# Designing a minibinder against an Idiomarina seosinensis DUF2846 protein

The target was the DUF2846 domain-containing protein from Idiomarina seosinensis.

Target sequence: MNKLWFSSAPIILFLSSCAFTPATPTIETTYDPYLETEMITAGPFDISYALSWDVNKGTSDGDSVYLIYFTRNGALDSQSTDWLYLENHELYFLIDNQSYHVGSGSHDGNVMTTSSGSPYALETLSYQVKPEFIRKLSQGKSISGRVGSTEFTMSSEQLSILEKFVSRHL

Starting binder: MTRAEKIREAIEALLTGSAASFARLLRRNGVTFEEVKAGFAAETDDPERIAAFNDQLEIFEGSDQQYQRRRRR

Predicted structure:
């Protein structure tokens, strides 16, 4: 029982006996009345149980910005209190074997505590991108990426949703 | 789908999916974190399983709160 020192987090042991099932990504529209901002989001694109990302179009007063967000939950991986991305959050994509450096973006971290007292790190990474880059991603047949030291690959289902996002909203 | 069926779908999503996917499912179906908590507790009479489920739900809620806070900036 290799992780039983986490006795205050028995759901993690429960979930480690279940297969992770990545969800089908969707396109959602939300409106924040306080910021007067419409947000259209394609995702989530699950990398692992603990890490996912999405593509966003935010529109306020006729001006649009495009953002890629990554969300990491340390309670759901083996490095619960470590900052995986604080010191390195460079983002690269490999699109049809061509490397694209997105940049370092910005890191936002928070330490949370469960009711049972176990601390864990939450990290959100954000990258402002040009719509031309999102179009480039949507046109790729083989897409992988690296965020910090974490490598990932996009599935055909994820690519299909990204293509629909571009077709509908860009 | 009935509300009870939506809550049951959410319970399954907590056990098998990511925090981001779970939060999206709840928003899409109009189900709250508290409804999922109550729904599992109503169908399970094992206190240890209830406590474990509530810890996981709390972890997922924290992820969503951080994500939403980040998007509002």
């Amino acid at each position: 029982m290799n992780k039983l020192w986490f006795s205050s987090a028995p759901i993690i042991l429960f979930l480690s006996s279940c297969a992770f099932t990545p969800a089908t990504p969707t396109i959602e529209t939300t409106y924040d009345p306080y910021l007067e901002t419409e947000m259209i989001t394609a995702g989530p694109f699950d990398i692992s149980y603990a890490l996912s990302w999405d593509v966003n179009k935010g529109t306020s007063d006729g001006d649009s910005v495009y953002l890629i967000y990554f969300t990491r939950n340390g309670a759901l991986d083996s490095q619960s209190t470590d900052w995986l991305y604080l010191e390195n959050h460079e983002l690269y994509f490999l699109i049809d074997n061509q490397s694209y450096h997105v940049g370092s973006g910005s890191h936002d971290g928070n330490v949370m505590t469960t009711s049972s007292g176990s601390p864990y790190a939450l990290e959100t990474l954000s990258y402002q991108v040009k719509p031309e880059f999102i179009r480039k991603l949507s046109q790729g047949k083989s897409i992988s990426g690296r965020v910090g030291s974490t490598e990932f690959t996009m599935s055909s289902e994820q690519l299909s949703i990204l293509e629909k996002f571009v077709s509908r909203h860009l | 789908m009935t509300r009870a069926e939506k809550i049951r779908e959410a319970i399954e999503a907590l056990l098998t999916g990511s925090a981001a996917s779970f939060a999206r499912l709840l928003r899409r179906n109009g189900v709250t974190f508290e409804e999922v908590k109550a729904g599992f507790a109503a169908e399970t009479d094992d206190p240890e399983r209830i406590a474990a489920f509530n810890d996981q739900l709390e972890i997922f809620e924290g992820s969503d709160q951080q994500y939403q806070r980040r998007r509002r900036r």

All structures and binding outcomes here were predictions, with no experimental measurements behind them.

## S to R at position 18, R to Q at position 73

Binder S18 touched target F20 and hydrogen-bonded to target D46, while binder R73 formed a salt bridge with target D108. The design ranked far worse than the start. No reliable pose emerged, perhaps because both polar links were disrupted.

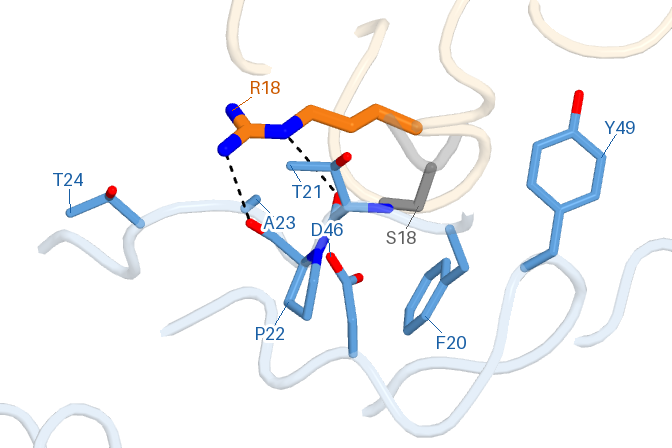
S to R at position 18 (old side chain gray, new orange), near target F20 and D46 (blue). Only one of the repeated predictions is pictured each time, with dashes for its possible hydrogen bonds; some don't hold up in repeat predictions, and the text doesn't count them.

## Q to R at position 56, F to Y at position 60

Binder Q56 touched target I11 and hydrogen-bonded to target Y49; binder F60 lay against target Y49 and L76. The predicted effect was positive, and this design became the current lead. Binder R56 only grazed the target, and Y60 retained target L76. These contacts did not explain the gain, although a new salt bridge between binder R27 and target E28 may have contributed.

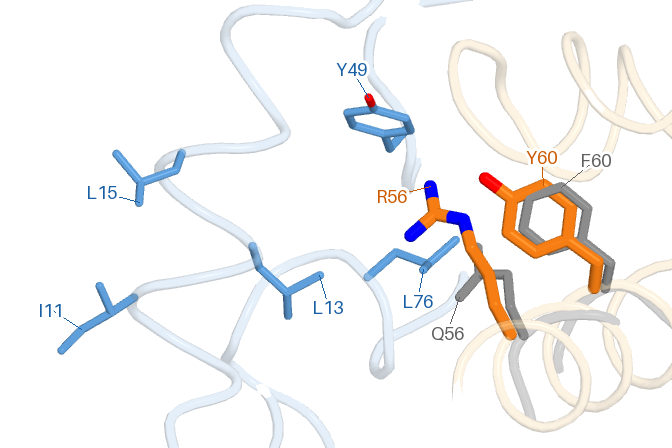
Q to R at position 56 and F to Y at position 60, near target Y49 and L76.

## S to I at position 18, E to K at position 58

Binder S18 hydrogen-bonded to target D46, and binder E58 to the backbone and side chain of target S115. The swaps were predicted to be strongly deleterious. The binder could not be placed confidently, possibly because neither new side chain could accept hydrogen bonds.

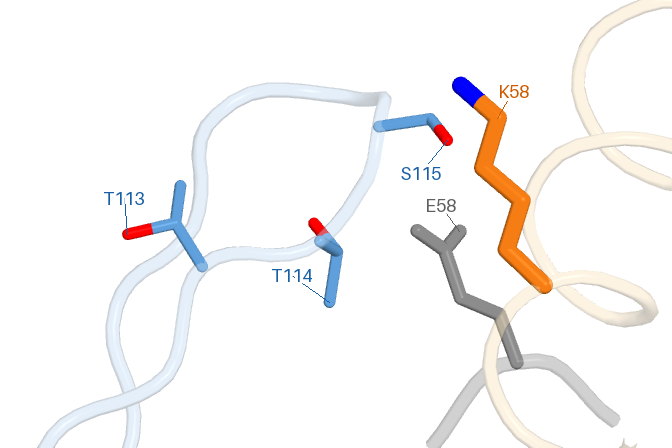
E to K at position 58, overlaid on the earlier pose, near target T114 and S115.

## S to R at position 21, R to A at position 24

Binder S21 hydrogen-bonded to target D46; binder R24 engaged target T26, E28, G43 and P44. The pair was predicted to be neutral and was not kept. In a shifted pose, binder A24 made no lasting contact, but R21 reached target T21, P22 and A23, perhaps compensating.

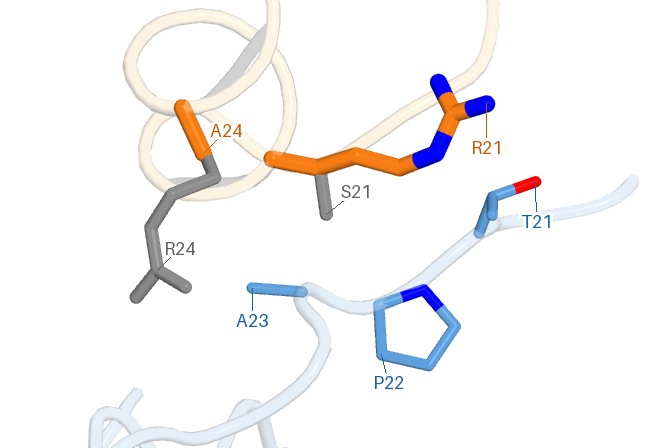
S to R at position 21 and R to A at position 24, overlaid on the new pose, near target T21, P22 and A23.

## R to F at position 24, E to I at position 48

Binder R24 formed hydrogen bonds and a salt bridge to target E28, whereas binder E48 had no stable partner. This design ranked worse. Binder F24 rested on target T41, G43 and P44, and binder I48 brushed target I11. The ring's packing may not have repaid the lost polar bonds.

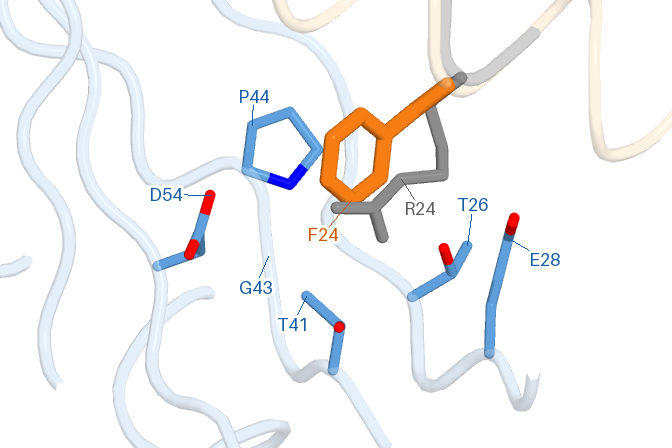
R to F at position 24, near target E28, T41 and P44.

## T to N at position 16, G to I at position 62

Binder T16 shared a backbone hydrogen bond with target T21, and binder G62 grazed target L122. The predicted effect was negative. Binder N16 kept that bond and I62 made only glancing contacts, while I59 lost target N73 and Y120. Added bulk at position 62 may have unsettled this neighbor.

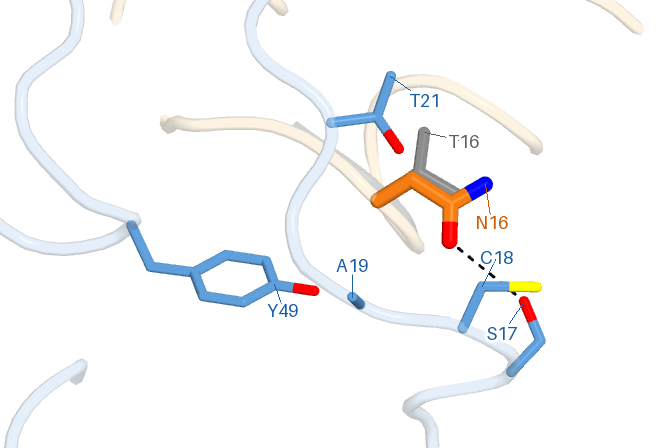
T to N at position 16, near target A19 and T21.

## R to F at position 70, R to Q at position 71

Binder R70 touched target Y69 and T124; binder R71 touched target Y69 and hydrogen-bonded to target T41. The design ranked about level with the current lead, which was retained. Binder F70 spread over target Y69, D108, T124 and S126, while binder Q71 met target M39 and Y69. Extra packing may have balanced the lost hydrogen bond.

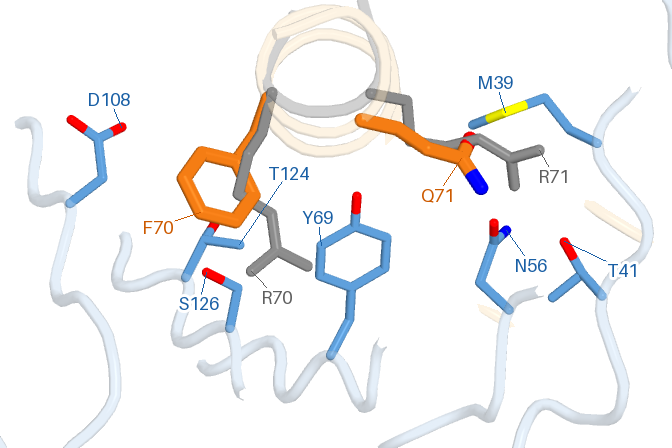
R to F at position 70 and R to Q at position 71, near target M39, Y69 and T124.

## L to F at position 15, R to F at position 70

Binder L15 made a backbone hydrogen bond to target Y49, and binder R70 rested on target Y69 and T124. Predicted to be beneficial, both swaps were carried forward. Binder F15 kept the bond and added target F14; binder F70 covered target Y69, D108 and T124 through S126. Broader aromatic packing probably helped, though neither swap was tested alone.

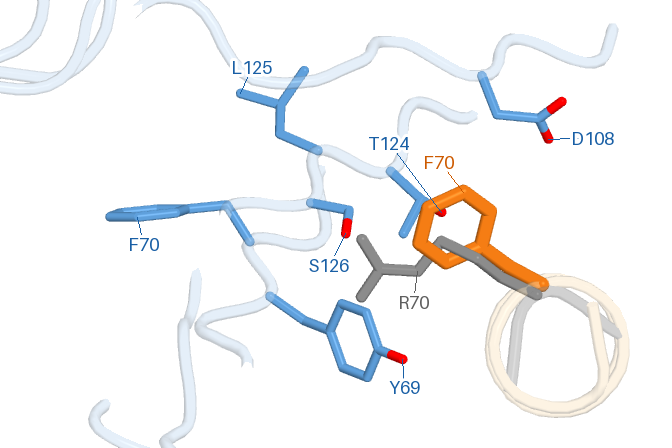
R to F at position 70, near target Y69, D108 and T124.

## A to M at position 19, S to L at position 63

Binder A19 lightly touched target Y49 and L76, and binder S63 sat against target N73. The predicted effect was strongly negative. No dependable pose was found, suggesting that at least one site lacked room for a larger hydrophobic side chain.

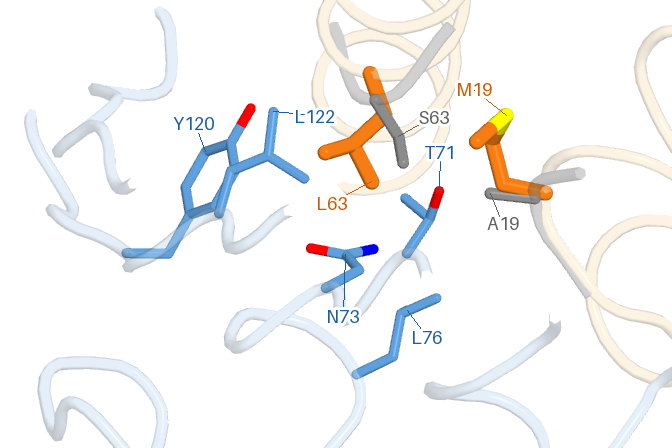
A to M at position 19 and S to L at position 63, near target N73 and L76.

## A to E at position 51, R to V at position 71

Binder A51 had no consistent contact, while R71 engaged target T41 and Y69. The design ranked better and became the current lead. Binder E51 also lacked a partner, but V71 settled against target T30 and M39. The pose shifted, bonding binder A19 to the target Y49 backbone and pairing binder R24 with target D54. Compact, nonpolar valine may have allowed this seating.

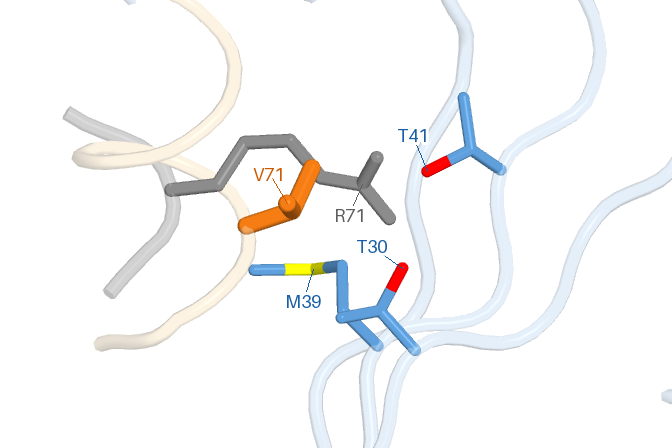
R to V at position 71, overlaid on the new pose, near target T30 and M39.

## T to S at position 16, S to Y at position 21

Binder T16 bonded to the target T21 backbone, and binder S21 to target D46. Together the swaps ranked far worse. Binder S16 preserved the backbone bond, whereas Y21 exchanged target D46 for packing against target A23. Losing that hydrogen bond had been tolerated earlier, so the contacts did not fully explain the drop.

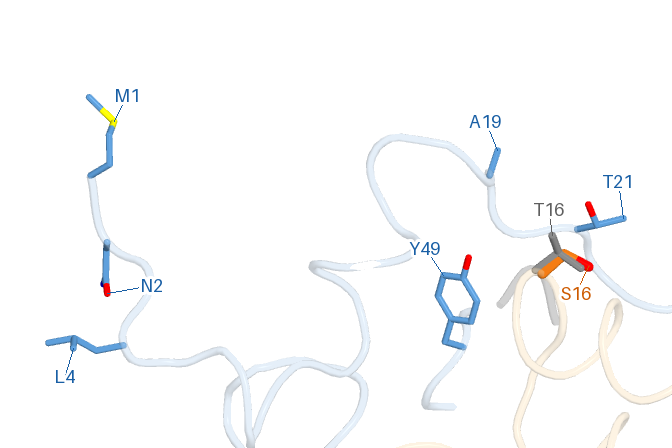
T to S at position 16, near target A19, T21 and Y49.

## R to F at position 24, R to A at position 56

Binder R24 touched target E28 and P44 and formed a salt bridge with target D54; binder R56 skimmed target Y49 and L76. This pair was predicted to be strongly deleterious. The pose became uncertain. Losing the salt bridge was a plausible cause, although position 56 may have mattered more than its faint contacts implied.

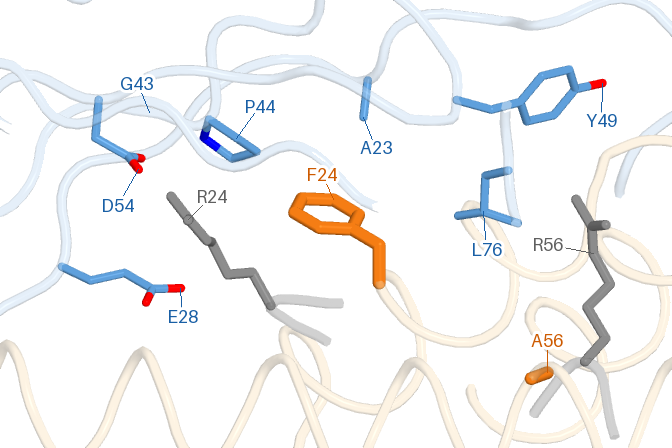
R to F at position 24 and R to A at position 56, overlaid on the earlier pose, near target E28, Y49 and D54.

## R to S at position 8, E to R at position 12

Neither binder R8 nor E12 touched the target consistently. The design ranked far worse. The replacements also lacked stable contacts, and the interface changed little, leaving the result unexplained. Altered charge pairing within the binder's first helix was one possibility.

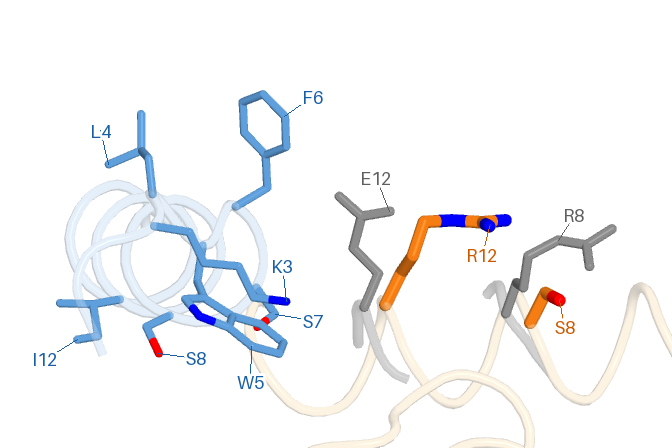
R to S at position 8 and E to R at position 12, near target K3 through S8.

## A to S at position 20, V to R at position 71

Binder A20 lay against target P44, and binder V71 against target T30 and M39. The predicted effect was negative. Binder S20 added a hydrogen bond to target S52, and binder R71 regained target T41 and Y69. However, the pose shifted, breaking the links from binder A19 to target Y49 and binder R24 to target D54. This reversal suggested that valine supported that arrangement.

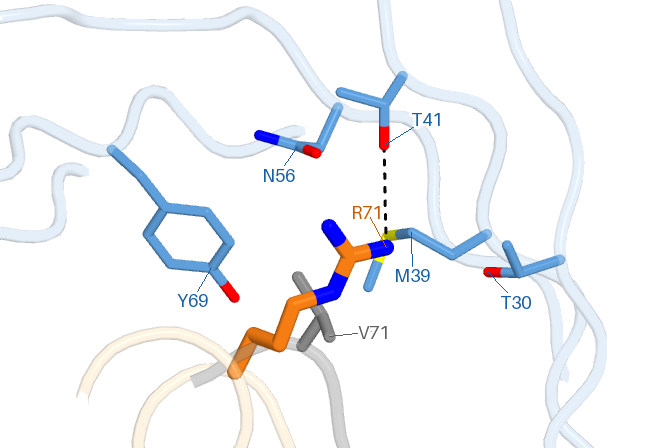
V to R at position 71, overlaid on the new pose, near target M39, T41 and Y69.

## F to L at position 15, A to L at position 20

Binder F15 touched target M1 and made a backbone hydrogen bond to target Y49; binder A20 contacted target P44. These swaps were predicted to be deleterious. Binder L15 lost contact, and L20 moved onto target Y49, A50, L51 and T71. Hydrogen bonds from binder T16 and S18 disappeared, perhaps because the bulkier residue at position 20 displaced the binder.

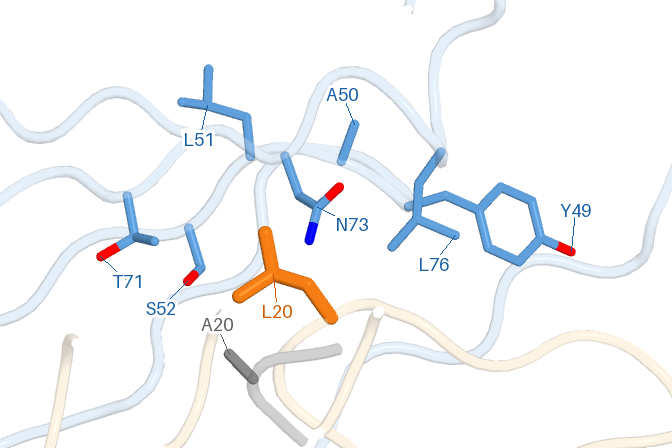
A to L at position 20, overlaid on the new pose, near target Y49, A50 and L51.

## Final design and target preferences

The best design was the one that introduced A to E at position 51 and R to V at position 71. It also carried the earlier swaps to F15, R56, Y60 and F70, and ranked far better than the start, with a confidently predicted interface.

Final binder: MTRAEKIREAIEALFTGSAASFARLLRRNGVTFEEVKAGFAAETDDPERIEAFNDRLEIYEGSDQQYQRFVRR

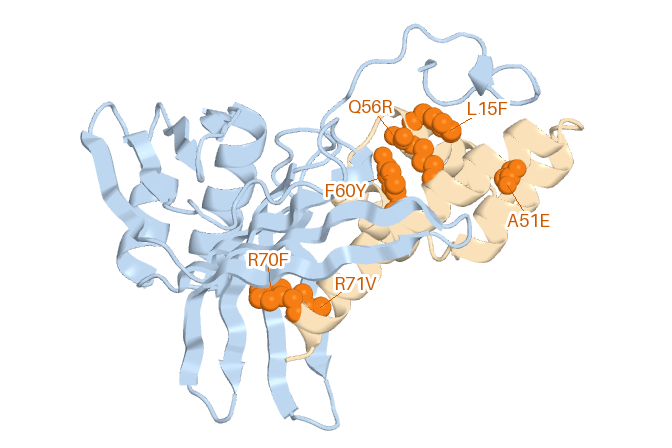
The final complex, with the target pale blue, the binder pale orange and side chains differing from the start as orange spheres.

Because swaps came in pairs, preferences at single positions remained inferences. Near the target loops bearing T21, P44, D46 and Y49, the predictions favored a binder with aromatic F15, threonine at 16, small A19 and A20, and S18 and S21 hydrogen-bonding to target D46. Positively charged binder R24 suited target E28 and D54, although alanine was tolerated alongside arginine at 21.

Along the binder's last helix, the favored design used acidic E58 against target S115, hydrophobic I59 and aromatic Y60 against target L76, and small, polar S63 against target N73. Aromatic F70 and compact V71 on the binder covered the target strands around T30, M39 and Y69.

The predictions disfavored designs with bulky residues at binder positions 18 to 20, 62 or 63, aromatics at 21 or 24, lysine at 58, a replacement for T16, or the combined charge changes at 8 and 12.